Scientist: How does a small protein grip a site made of exposed backbone and greasy side chains? The backbone needs hydrogen-bond partners to replace water, while the side chains need covering. Our target is a Bbp16 family capsid cement protein.

Target sequence: MAILDNELTFSNAQAVTATAVSTNVVDLGVDRDIGVGEPVYLAVQVGTAFAGLTSLTVTLQTSDDNNTFTDLFSSGAIALADLTAGAQPVRAVVPSKTGRYLRVKYTVEGDGTAGTVTASLLLGPSGYRAYPSGIPVPYFSAS

Starting 64-residue minibinder: GPPFYFFFFSGKASYSPDVREEYVEMAQRYDVPVSELRRMAEMARNNGYPEMAEQYEEEARRRQ

Colleague: The binder lays a strand and its flanking loops along that backbone, and rests its first helix against the target's Phe73, Val93 and Pro95. All structures and binding effects here are computed predictions, not measurements. Each step is compared with the reference, the best design so far.

Scientist: The first step changes binder Tyr23 to Leu and Met26 to Trp. Both original residues touch the target's Val93 and Pro95; the tyrosine also meets its Phe73 and hydrogen-bonds to its Val93 backbone. What is the expected outcome?

Colleague: Probably greatly diminished binding. No reliable binding arrangement emerges. Leucine cannot supply that hydrogen bond and tryptophan may crowd the surface, but either could be responsible.

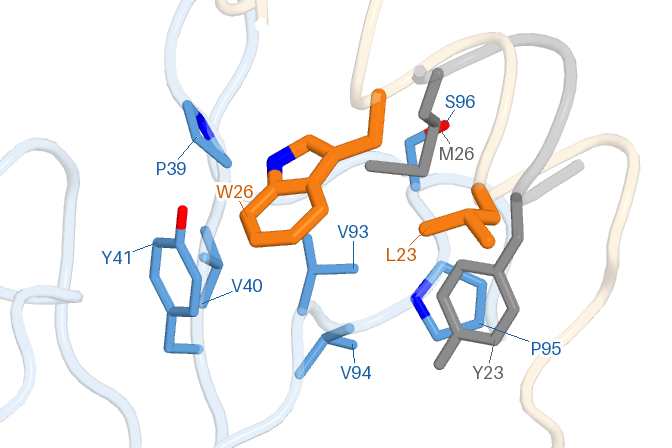
Tyr23 to Leu and Met26 to Trp, overlaid on the reference pose near target Val93 and Pro95, with old side chains gray, new ones orange and target residues blue. Throughout, dashed lines are the polar contacts of just the one model drawn; the description keeps to bonds found in a majority of the models.

Scientist: Binder Phe6 rests on target Val93 and pairs with its backbone, while binder Glu22 touches target Pro95 and Lys97 and hydrogen-bonds to Ser96 between them. Would Phe6 to His with Glu22 to Gly destabilise the complex?

Colleague: Yes, likely severely. The binder's placement becomes uncertain. Histidine is less hydrophobic, and glycine removes a bonding side chain and tends to loosen helices, so both may contribute.

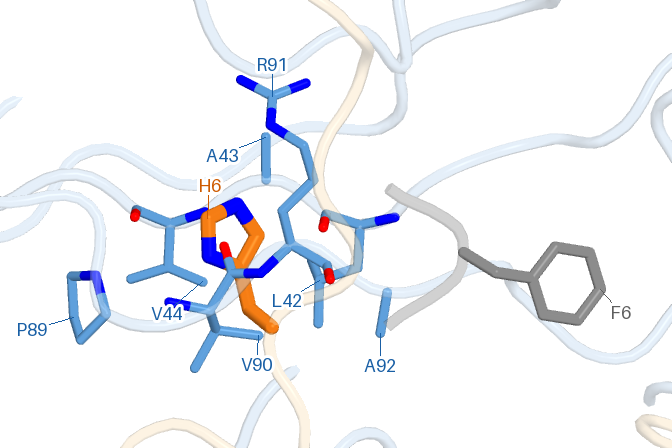
Phe6 to His, overlaid on the reference pose, with target Val90, Arg91 and Ala92.

Scientist: Binder Asp31, in a loop, and Met43, in the second helix, make no lasting target contact. After Asp31 to Pro and Met43 to Asn, how well does it bind?

Colleague: Probably less well. The binder shifts, and its Ser10 loses both packing and backbone pairing with target Pro89. Perhaps a disturbance in the fold reaches the interface.

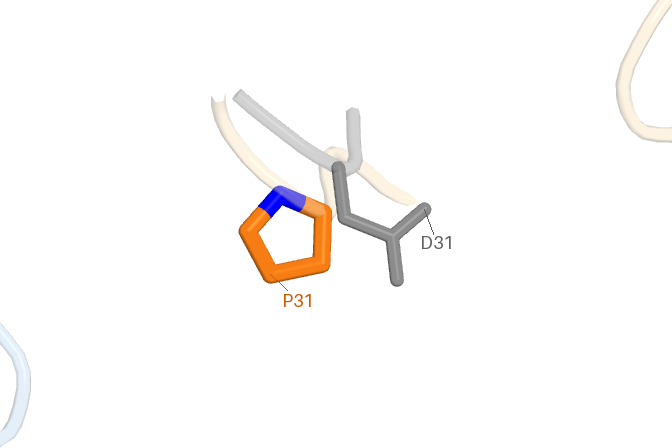
Asp31 to Pro, with no target residue close enough to draw.

Scientist: Binder Phe6 lies on target Val93, and binder Ala13 on target Ser75, each with backbone pairing. Do Phe6 to Met and Ala13 to Asn make a weaker binder?

Colleague: Yes, much weaker in the prediction, with no convincing fit. Losing the flat ring or enlarging the small alanine might unsettle that pairing.

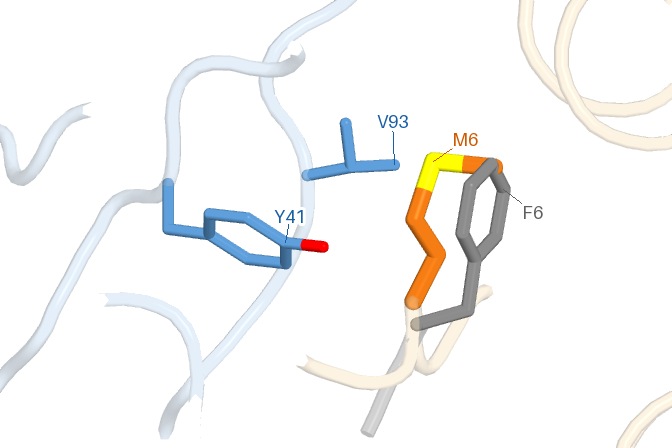
Phe6 to Met, overlaid on the reference pose near target Tyr41 and Val93.

Scientist: Binder Gly11 only grazes target Ser75, Ala77 and Ile78. What should we expect from Gly11 to Lys?

Colleague: Probably a large loss of binding. The complex is no longer well defined. This loop may need glycine's unusual backbone angles, or lack room for a side chain.

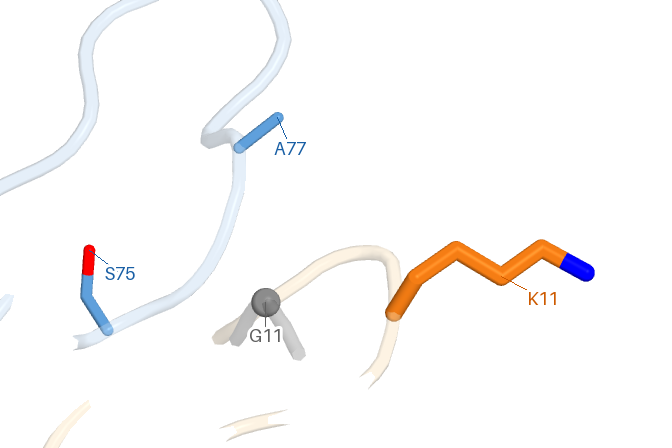
Gly11 to Lys beside target Ser75 and Ala77.

Scientist: Binder Pro3 has no consistent partner on the target. Would Pro3 to Glu destabilise the complex?

Colleague: Yes, likely by a lot. The binder finds no clear position. Lost contacts don't explain it, though the added negative charge might be unwelcome.

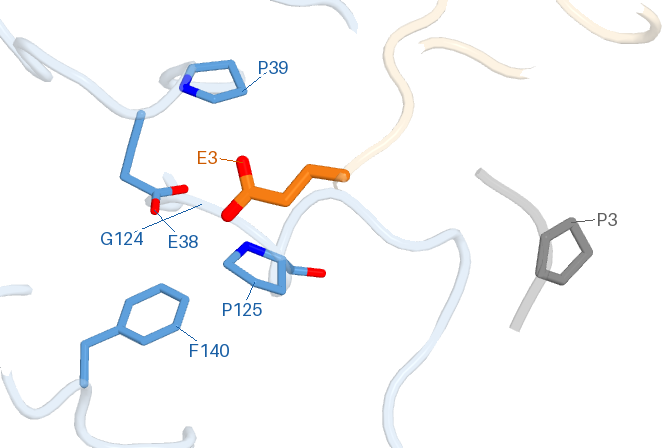
Pro3 to Glu, overlaid on the reference pose near target Glu38, Pro39 and Pro125.

Scientist: Binder Lys12 hydrogen-bonds to target Ser75 and Gly76, backbone to backbone. How is binding after Lys12 to Ser?

Colleague: Probably far poorer, and no dependable arrangement appears. Serine has the same backbone groups, so lysine may help through its charge or the loop shape it favours.

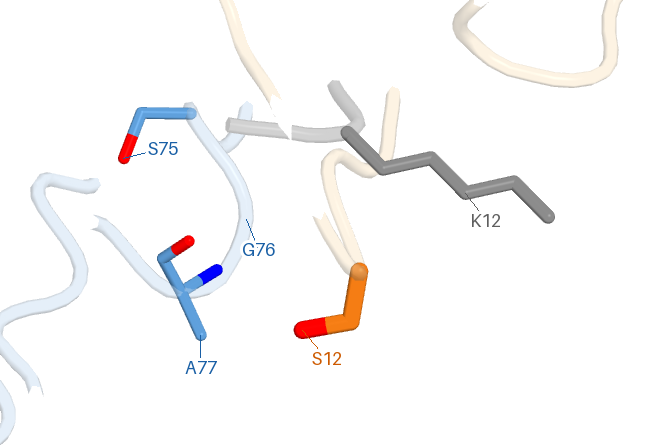
Lys12 to Ser, overlaid on the reference pose near target Ser75, Gly76 and Ala77.

Scientist: Binder Phe9 nestles among target Phe73, Ser75, Val90 and Ala92. I wonder whether Phe9 to Pro weakens binding.

Colleague: Yes, predicted binding falls sharply, leaving no credible placement. Proline removes both the aromatic ring and a backbone NH, probably sacrificing packing and distorting the strand.

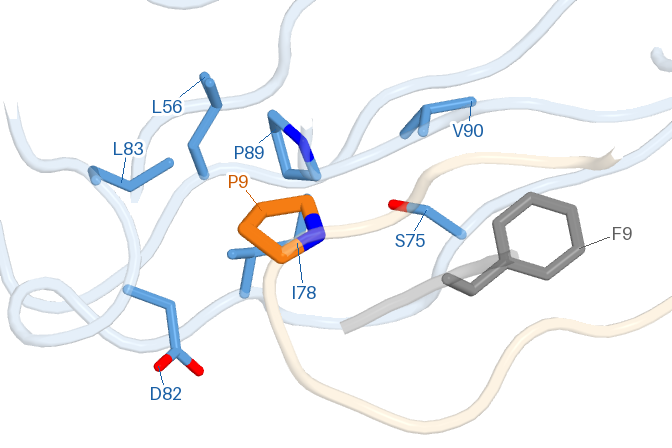
Phe9 to Pro, overlaid on the reference pose near target Ser75, Pro89 and Val90.

Scientist: Binder Tyr15 leans from a loop onto target Phe73. What is the expected outcome of Tyr15 to Phe?

Colleague: Probably improved binding, so this becomes the reference. The ring still meets target Phe73, and binder Phe7 gains contact with target Ala92, although binder Ser10, Lys12 and Ala13 shed some contacts. Dropping the hydroxyl plausibly suits this nonpolar patch.

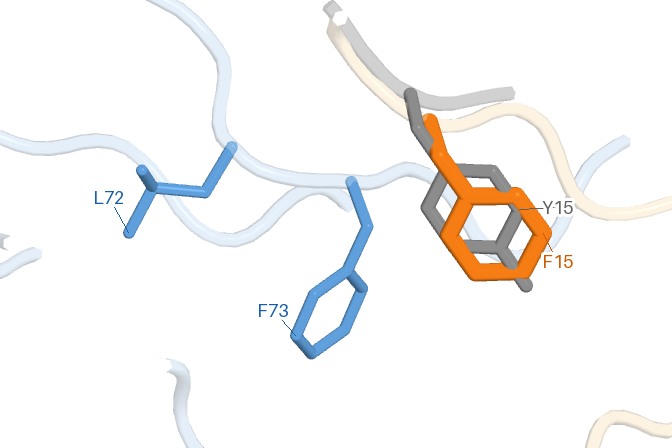
Tyr15 to Phe beside target Leu72 and Phe73.

Scientist: Binder Tyr30 sits against target Pro39. Would Tyr30 to Arg destabilise the complex?

Colleague: Yes, likely a great deal. The binder shifts, and arginine only brushes target Gly37 and Pro39. An aromatic face probably covers proline better than a flexible, charged chain does.

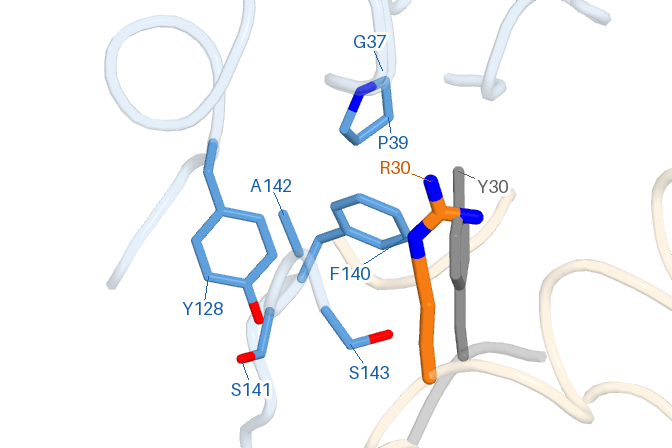
Tyr30 to Arg near target Gly37, Pro39 and Phe140.

Scientist: In this reference, binder Pro3 just reaches target Val137. After Pro3 to Thr, how well does it bind?

Colleague: Probably about as well as before, and the reference stands. Threonine skims target Pro136 and Val137. Proline itself seems dispensable, which points to something particular about glutamate, though that was tried on an earlier reference.

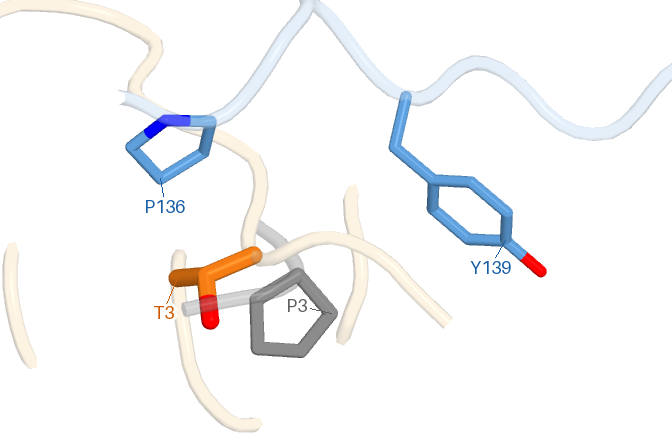
Pro3 to Thr near target Pro136 and Tyr139.

Scientist: Binder Lys12 now pairs only with the target's Ser75 backbone. Does Lys12 to His make a weaker binder?

Colleague: Yes, it is predicted to be far weaker. Yet the pairing survives, binder Phe4 gains contact with target Arg129, and binder Phe8 with target Arg91. The contacts don't explain the loss; as with serine, lysine's charge or shape preference may be missed.

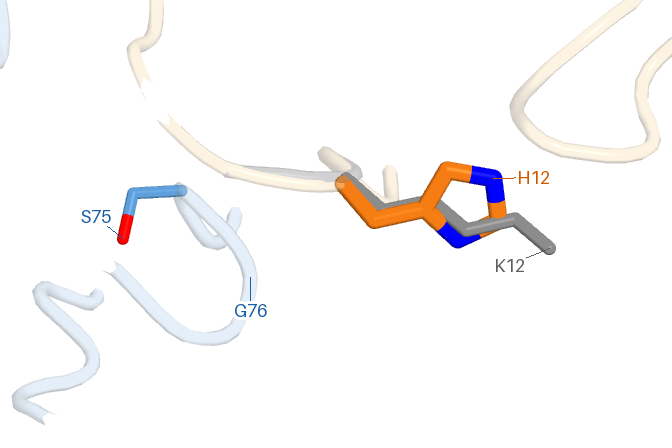
Lys12 to His beside target Ser75 and Gly76.

Scientist: Binder Arg29, in the first helix, has no persistent target contact. What do you expect from Arg29 to Gln?

Colleague: Probably improved binding, and the mutation joins the reference. Glutamine doesn't engage the target either, so any benefit is presumably indirect, perhaps through the helix's charge balance.

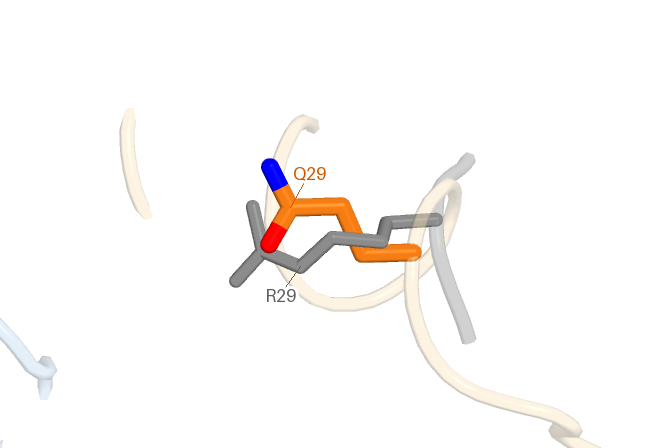
Arg29 to Gln, with no target residue near enough to show.

Scientist: Binder Tyr5 touches target Pro136, and binder Met26 covers target Val93 and Pro95. Would Tyr5 to Leu with Met26 to Gln destabilise the complex?

Colleague: Yes, likely severely. Leucine hardly reaches target Tyr41 and Arg91, while glutamine trades packing for a hydrogen bond to the target's Val94 backbone. That may be poor compensation for lost nonpolar contact, but the two mutations' effects can't be separated.

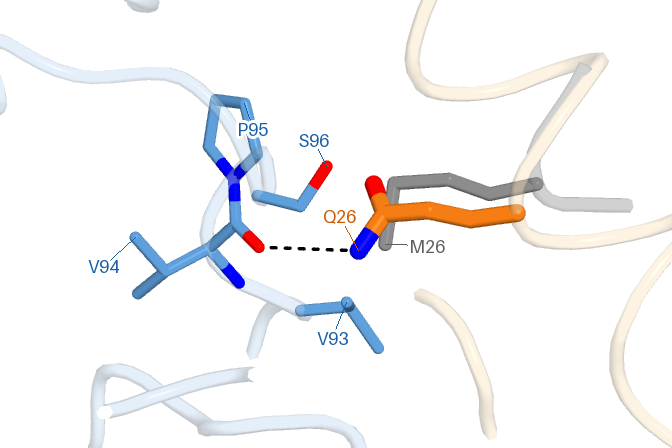
Met26 to Gln beside target Val93, Val94 and Pro95.

Scientist: Binder Glu22 touches target Pro95 and Lys97 and hydrogen-bonds to target Ser96. How is binding after Glu22 to Asp?

Colleague: Probably worse than before. Aspartate adds hydrogen bonds to the target's Ser96 and Lys97 backbone, and binder Glu25 gains a salt bridge to that lysine, so the contacts alone would mislead. Aspartate's poorer fit in helices may outweigh them.

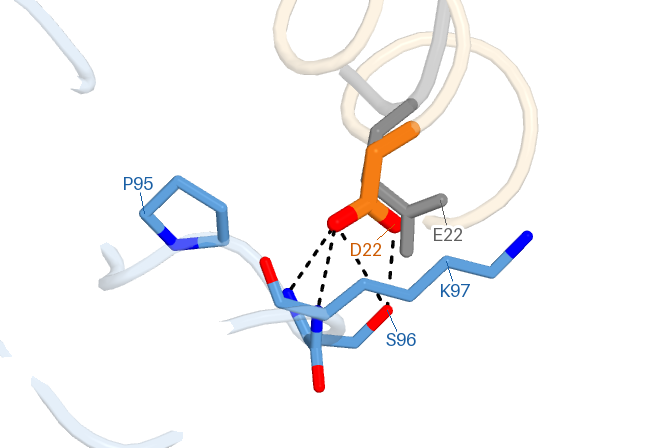
Glu22 to Asp beside target Pro95, Ser96 and Lys97.

Scientist: Binder Ser10 touches target Ile78 and Pro89, pairing with the latter's backbone, and binder Ser14 pairs with target Ser74. Do Ser10 to Lys and Ser14 to Lys weaken binding?

Colleague: No, predicted binding is in fact stronger, and both are kept. Those pairings persist, and Lys10 also reaches target Asp82. Binder Gly11 and Ser16 gain hydrogen bonds to the target backbone at Ser75 and Leu72 respectively, while binder Phe4 leaves target Tyr139. Attraction to the aspartate may help, but neither lysine can be credited alone.

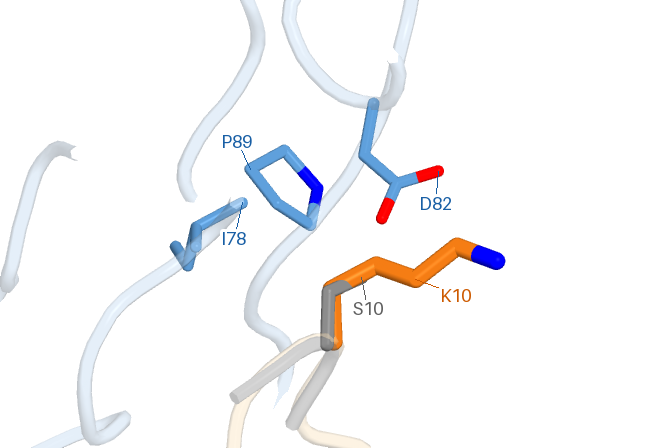
Ser10 to Lys beside target Ile78, Asp82 and Pro89.

Scientist: Binder Tyr5 now grazes target Tyr41, and binder Gly11 pairs with target Ser75. What is the expected outcome of Tyr5 to Leu with Gly11 to Leu?

Colleague: Probably greatly diminished binding, without a trustworthy placement. That fits the earlier suggestion that position 11 needs glycine, although losing the tyrosine could also matter.

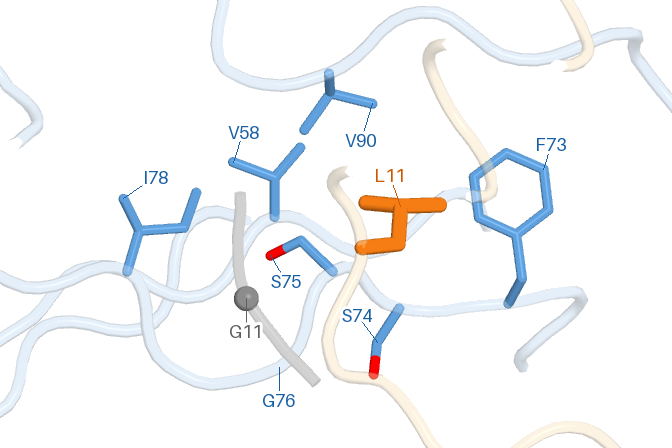
Gly11 to Leu, overlaid on the reference pose near target Ser75, Gly76 and Ile78.

Scientist: Which design is best overall?

Colleague: The one carrying Tyr15 to Phe, Arg29 to Gln, Ser10 to Lys and Ser14 to Lys. It is predicted to bind far better than the start, with a confidently modelled interface.

Its sequence: GPPFYFFFFKGKAKFSPDVREEYVEMAQQYDVPVSELRRMAEMARNNGYPEMAEQYEEEARRRQ

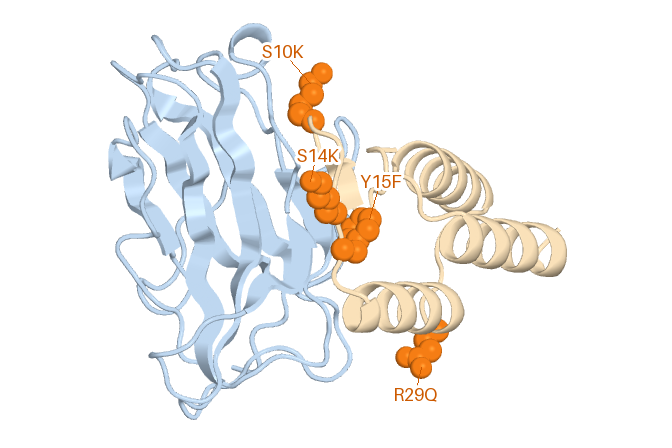
The final complex, with the target pale blue, the binder pale orange and side chains that differ from the start as orange spheres.

Scientist: So what does this target want from a binder?

Colleague: The predictions favour an extended segment, binder residues 6 to 16, pairing with the target backbone at Pro89, Arg91 and Val93, and at Leu72, Ser74 and Ser75. Binder phenylalanines at 6 to 9 and 15 cover the neighbouring nonpolar surface. The loop does best with Gly11 and Lys12, plus lysines at 10 and 14 taken together.

Around target Pro95, they favour keeping the binder's hydrophobic Val19 and Met26, with Glu22 and Tyr23 supplying both packing and hydrogen bonds. Further along the binder, neutral Gln29 is preferred to arginine, and aromatic Tyr30 suits target Pro39.

They argue against proline in the strand, bulk at 11, glutamate at 3, shortening Glu22, and trading nonpolar packing for polar groups. Extra contacts alone do not guarantee better predicted binding.